Q: The target is the S23 ribosomal protein: MKILRFEDIVSWQKSRYLTREIYMLFRSNRDFGFRDQIQRACVSIMNNIAEGFERKGNKEFKNFLFIAKGSCAEVRSMLYLAFDLNYISQSSLNNELIPMTEEISRLLSGLIKTL

The starting binder is a nanobody, numbered sequentially: QVQLVESGGGLVQPGGSLRLSCAASGFLFRMSDMNWVRQPPGKGLEWVSGIDFINGETTYADSVEGRFTIIRDNDKKMVYLQMTSLKTEDTAVYYCAKDGNVIVSTDRLLQLEISEGQGTQVTVSS

Backbone model:
């Protein structure tokens, strides 16, 4: 079974969704340094999946997927800080955002195992 | 642990209507594509309908388009299949499914995590 396009990769689709949610959540936040950093980490997830796919080697693709997984962990780490700084609610953190990052990480690990 | 529990099946005459329900738990429902598949008597599984998680866009097999409607309720973690103008060939065990694989396949069935439950029987007969 072949993946024909990176858009067909489930972890890419879900990281795109997380990225949209993070952009919307922080658009009015005036901590511009924090906002910039978490938004860039989100974009890094989806872009590393896409770039790794386009490089066409399983070893190289796997390396990019590990980088994407690291960026996903960076987002998760920053979400706890966002809660500590009162940028997001406990419900948003625990019931939505952390589970989203964990799901993406599991999917990335699953994809890595197939390569 | 993913759990998908189907209900709402029954015996109905041709031309009739029925609404199937799927209660989902054990995964982040709001971030999952949801689907219906069915198994006609003595045949393999076939994909029926899907609804994506991003925009709620729906898709249908040619054989059911215009007659069936898939609906999701993120708050209740429910998926429904509203069936109208039922035909004898719609007779099958119906199963709910989520996206479950790390890749999307051109074969829709290969990319789904299909319910491990009993499904719900729909029988369309005179």
């Amino acid at each position: 079974m072949k993946i024909l396009r990176f858009e067909d990769i489930v972890s890419w689709q879900k990281s795109r969704y997380l990225t949209r949610e993070i952009y919307m959540l922080f658009r009015s936040n005036r901590d511009f340094g924090f906002r910039d950093q978490i938004q860039r980490a989100c974009v890094s997830i989806m872009n590393n999946i896409a770039e790794g796919f386009e490089r066409k080697g399983n070893k190289e693709f796997k390396n990019f997927l590990f980088i994407a997984k690291g960026s996903c962990a960076e987002v998760r780490s920053m979400l706890y800080l966002a809660f500590d700084l009162n940028y997001i609610s406990q419900s948003s953190l625990n019931n939505e955002l952390i589970p989203m990052t964990e799901e993406i990480s599991r999917l990335l690990s699953g994809l890595i195992k197939t390569l | 642990q993913v759990q998908l529990v189907e209900s709402g099946g029954g015996l109905v005459q041709p031309g009739g209507s029925l609404r199937l329900s799927c209660a989902a738990s054990g995964f982040l429902f709001r971030m999952s594509d949801m689907n219906w598949v069915r198994q006609p008597p003595g045949k393999g599984l076939e994909w029926v309908s899907g609804i994506d998680f991003i925009n709620g866009e729906t898709t249908y097999a040619d054989s059911v388009e215009g007659r069936f409607t898939i609906i999701r309720d993120n708050d209740k973690k429910m998926v429904y299949l509203q069936m109208t103008s039922l035909k004898t060939e719609d007779t099958a065990v119906y199963y709910c499914a989520k996206d479950g694989n790390v890749i999307v396949s051109t074969d829709r069935l290969l990319q789904l995590e299909i319910s491990e439950g009993q499904g719900t029987q729909v029988t369309v007969s005179s």

A: All structures and binding effects here come from computation rather than measurement.

Q: Does the binder variant with I54D and I103W bind more tightly or more loosely than the start?

A: More loosely, by prediction. The binder's I103 rests against target M1 and I3, while its I54 only grazes target R20. The variant has no reliable pose, so its contacts are unknown, and neither mutation can be blamed alone.

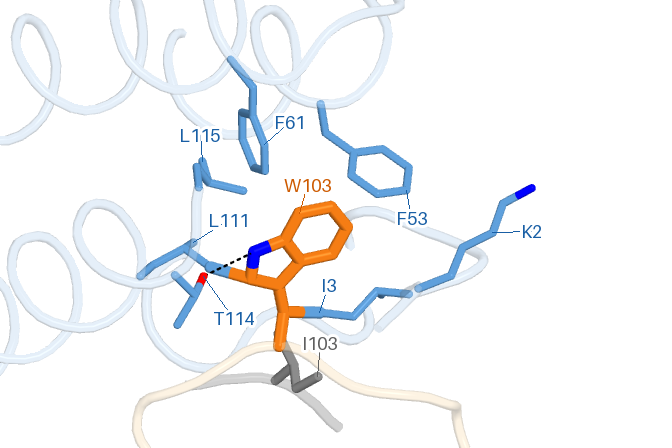
I103W, with the old side chain in gray, the new one in orange and target residues, including I3, L111 and T114, in blue. Dashes in these pictures mark polar contacts in a single prediction; a bond that most other predictions lack is treated as absent in the text.

Q: Do R30Y and V104N together lose or gain affinity?

A: They lose predicted affinity. Binder R30 forms a salt bridge with target E96, and binder V104 lies against target D8, their backbones hydrogen-bonded. The variant cannot be placed with confidence. Tyrosine lacks the charge for that bridge, though V104N may also contribute.

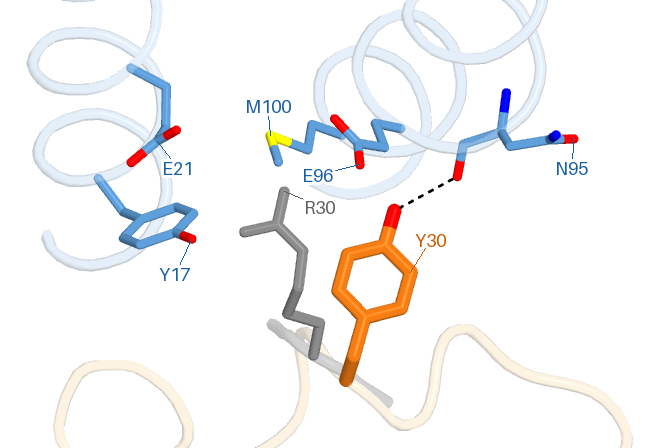
R30Y with target Y17, E21, E96 and M100.

Q: What's the effect of F53M on binding?

A: Negative, as computed. The binder's F53 sits against K14 and Y17 on a target helix. No dependable pose emerges with methionine, which suggests that a flexible chain replaces the flat ring poorly, even though both are hydrophobic.

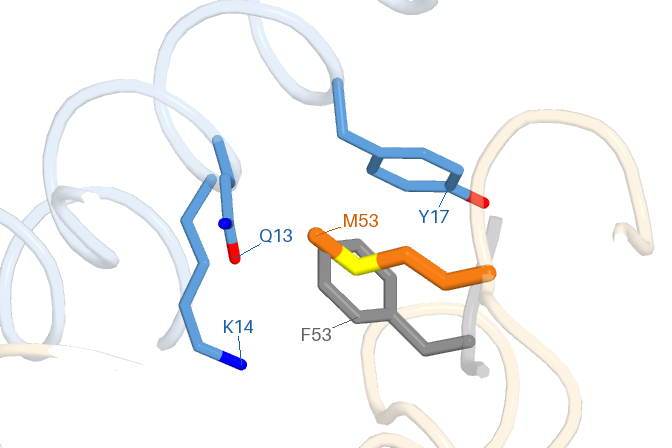
F53M with target Q13, K14 and Y17.

Q: Good or bad for binding: S32R?

A: Bad, the prediction says. Binder S32 just brushes target K14, and the arginine variant has no clear placement. A long, positive side chain may crowd that spot or repel the lysine.

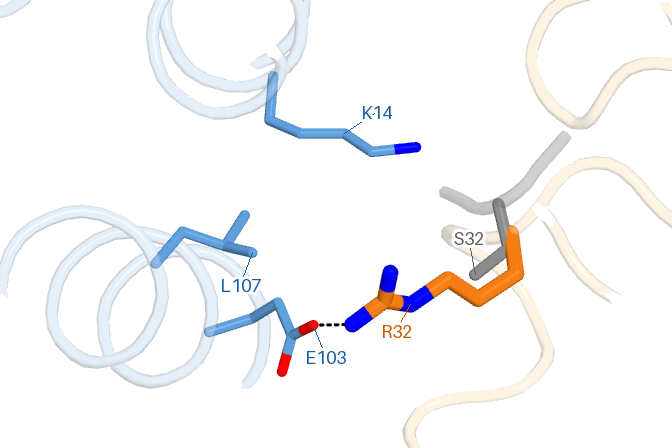
S32R with target K14, E103 and L107.

Q: Is L28R with I54Q worth it?

A: Probably not; binding is predicted to fall. Binder L28 nestles against target P99 and M100, and binder I54 makes only slight contact with target R20. The new pose is uncertain. A charge may suit the nonpolar P99 and M100 poorly, but the two mutations' effects cannot be separated.

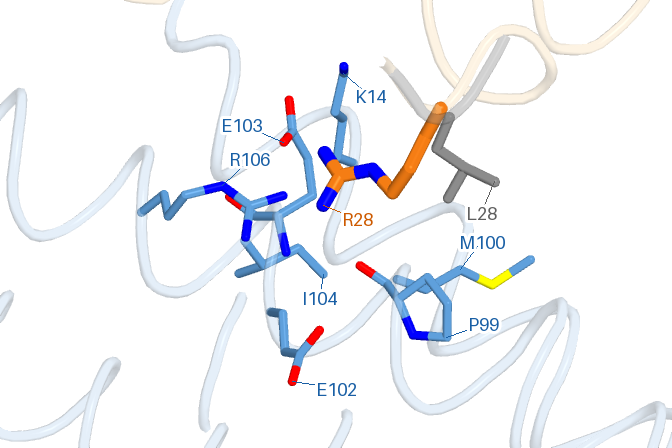
L28R, with the variant laid onto the earlier design's pose, near target P99, M100 and E103.

Q: With N101Y and L110I, is binding tighter or looser than for the running best?

A: Looser, as modelled, and without a trustworthy pose. Beforehand, binder N101 scarcely reaches target V10 and L107, and binder L110 skims target M1. Such light contacts don't explain the loss.

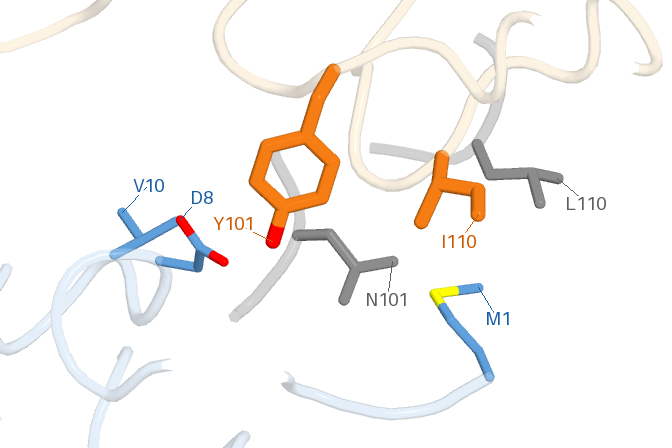
N101Y and L110I, with the variant laid onto the earlier design's pose, near target M1, D8 and V10.

Q: Does M31S gain affinity or lose it?

A: It is expected to lose it. Binder M31 lies against target K14, Y17 and M100, and its backbone hydrogen-bonds to K14. Serine gives no convincing pose. It could in principle keep the backbone bond, so the likelier cost is losing methionine's long, nonpolar reach.

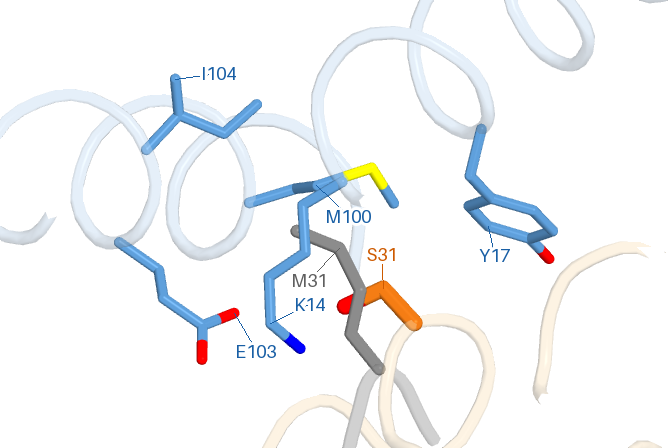
M31S with target K14, Y17, M100 and E103.

Q: What effect do M31D and I54Y have together?

A: A negative one on predicted binding. The new contacts cannot be read reliably. Aspartate puts a short, charged group where methionine meets target K14, Y17 and M100. Since M31S alone also hurts, M31D could account for the drop, leaving open the effect of tyrosine near target R20.

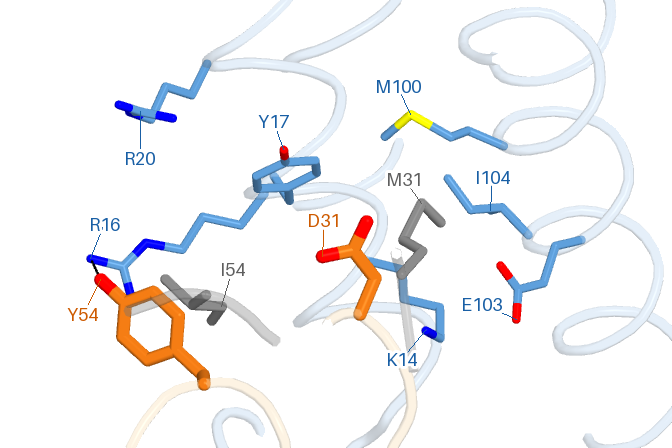
M31D and I54Y with target K14, Y17, R20 and M100.

Q: Is F53E good or bad for binding?

A: Bad, by computation, with no settled pose. Glutamate might seem a natural partner for target K14, but it removes the ring lying against K14 and Y17. Taken with F53M, this suggests that a broad aromatic surface matters more here than an opposite charge.

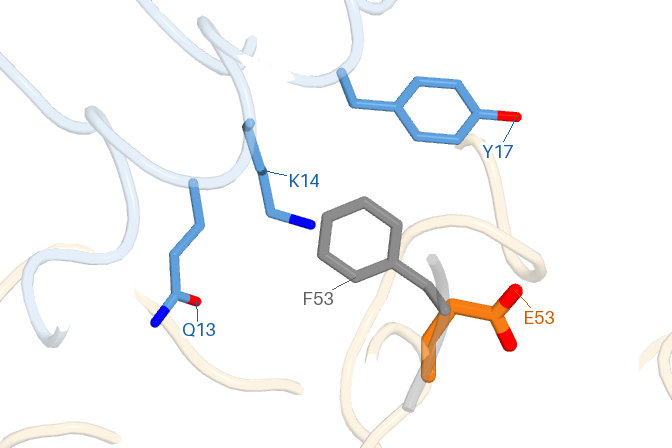
F53E with target Q13, K14 and Y17.

Q: How about L28Q? Worth making?

A: Probably not; weaker binding is predicted, so the start remains the running best. Glutamine brings a polar amide to where leucine covers target P99 and M100, and the pose becomes doubtful. That patch seems to prefer a hydrocarbon side chain.

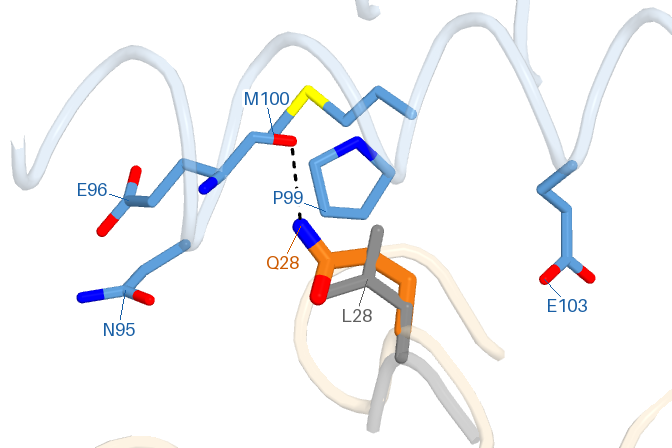
L28Q with target E96, P99 and M100.

Q: Does the variant with L28V and I103F bind more tightly or more loosely?

A: More tightly, by prediction, and it becomes the running best. Binder V28 keeps leucine's contact with target P99 and M100, while binder F103 gives up isoleucine's hold on target M1 and I3 and finds no stable partner.

The pose shifts, breaking the backbone hydrogen bonds from binder V102 and V104 to target V10 and D8. Binder K98 gains a salt bridge with target E103, but like charges also approach: K98 nears target K14, and binder D99 nears E103. These mixed changes don't clearly explain the gain, and neither mutation earns the credit alone.

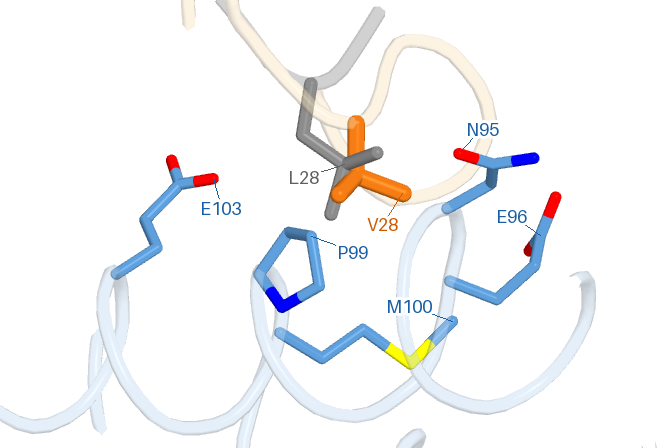
L28V with target P99, M100 and E103.

Q: On that background, do V28T and L110G lose or gain affinity?

A: They lose a great deal of predicted affinity, and no credible pose remains. Threonine is about valine's size but brings a hydroxyl to the contact with target P99 and M100, so the loss fits a nonpolar preference there. Binder L110 only grazes target K2 and I3, yet glycine could loosen its loop, so either mutation may matter.

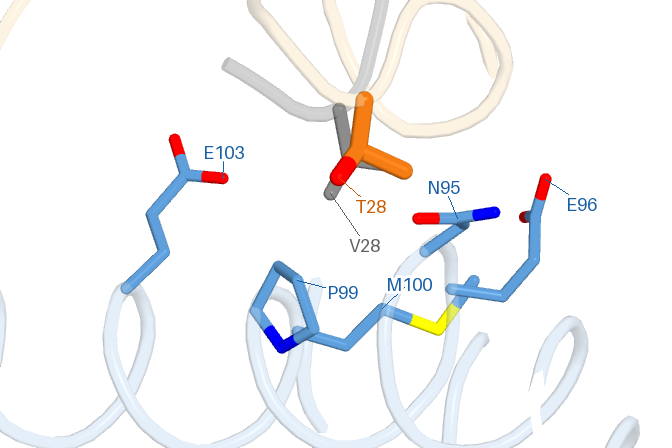
V28T with target E96, P99 and M100.

Q: What's the effect of V102Q?

A: Positive for predicted binding, so it joins L28V and I103F in the running best. Binder V102 has no lasting contact at this stage, and glutamine merely brushes target V10 and L107.

The pose moves again. Binder F103 gains a backbone-to-backbone hydrogen bond with target V10, binder I54 gains a backbone hydrogen bond to target R20, and binder R30 meets target M100 while losing its hydrogen bond to target Y17. Binder K98 leaves both the like charge of target K14 and its bridge with target E103. The benefit may come from this rearrangement more than from glutamine's own contacts.

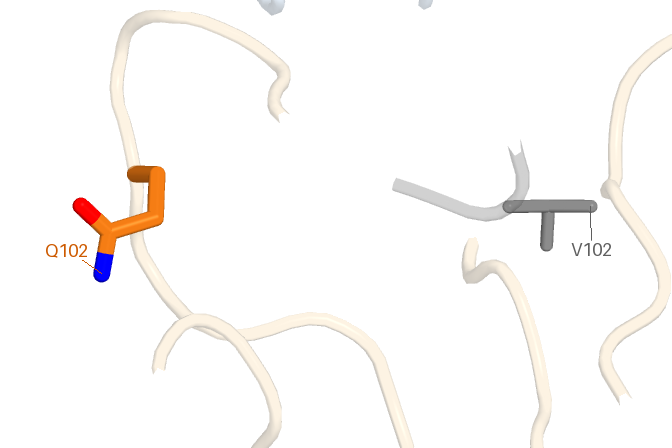
V102Q, with the old binder laid onto the new pose.

Q: Good or bad for binding: R30G?

A: Bad, as modelled. In the running best, R30 lies along target Y17 and M100 and forms salt bridges with target E21 and E96. Glycine keeps only a faint touch on Y17, so the loss plausibly reflects both missing charge and missing surface.

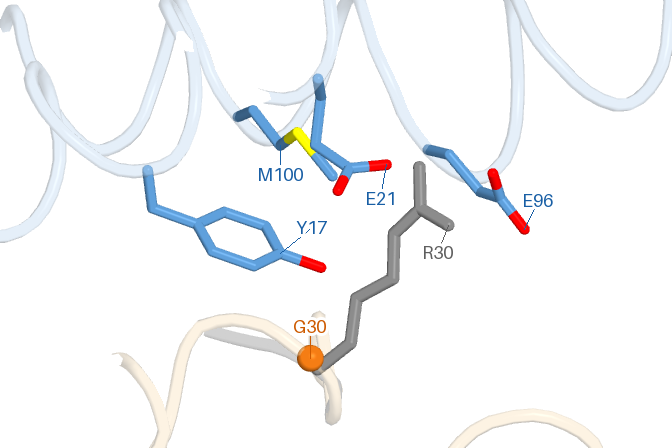
R30G with target Y17, E21, E96 and M100.

Q: Is I54F worth it?

A: Probably, yes; a gain in binding is predicted, and the mutation is kept. Binder F54 retains isoleucine's backbone hydrogen bond to target R20 and adds packing against target R16, Y17 and R20. The ring likely suits the tyrosine and the long arginine side chains. Meanwhile, binder R30 regains its hydrogen bond to Y17 and loses its packing against target M100.

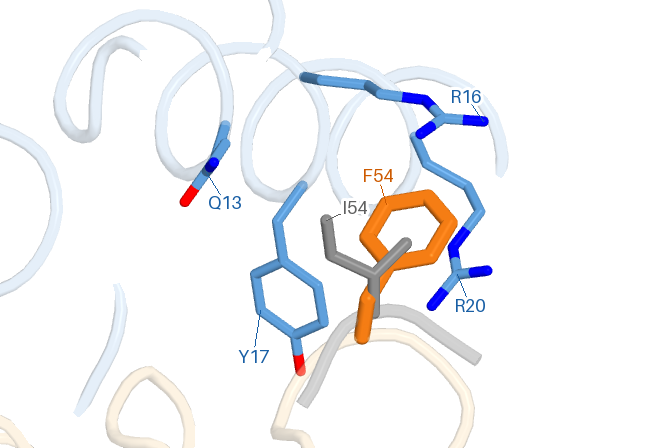
I54F with target Q13, R16, Y17 and R20.

Q: Which variant ranks best overall?

A: The one carrying L28V, I54F, V102Q and I103F. Its predicted binding is far better than the start's, with moderate confidence in the modelled interface.

Its sequence is: QVQLVESGGGLVQPGGSLRLSCAASGFVFRMSDMNWVRQPPGKGLEWVSGIDFFNGETTYADSVEGRFTIIRDNDKKMVYLQMTSLKTEDTAVYYCAKDGNQFVSTDRLLQLEISEGQGTQVTVSS

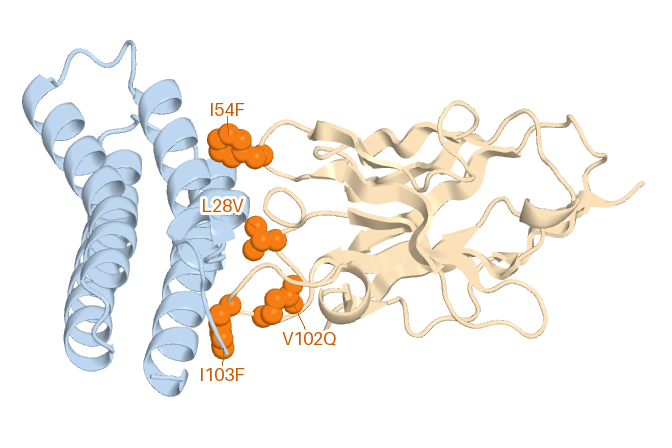
The whole final complex, with the target in pale blue, the binder in pale orange and the side chains that differ from the start as orange spheres.

Q: What does this target want from a binder?

A: The predictions favor hydrophobic cover for the target helix running from Q13 to R20: aromatic rings at binder positions 53 and 54, and methionine at 31 reaching from target K14 and Y17 across to M100. They also favor arginine at 30, paired with target E21 and E96, and a nonpolar side chain such as valine at 28 against target P99.

In the best pose, the binder's long loop adds backbone hydrogen bonds from F103 and S105 to target V10 and D8. The F103 ring lies against target L107, G110, L111 and T114, and binder V104 against target M1, I3 and D8, though no variant isolates either side chain. Glutamine is preferred to valine at 102, perhaps indirectly.

The predictions argue against polar replacements at binder positions 28 and 31, removing the arginine at 30 or the ring at 53, and placing arginine at 32.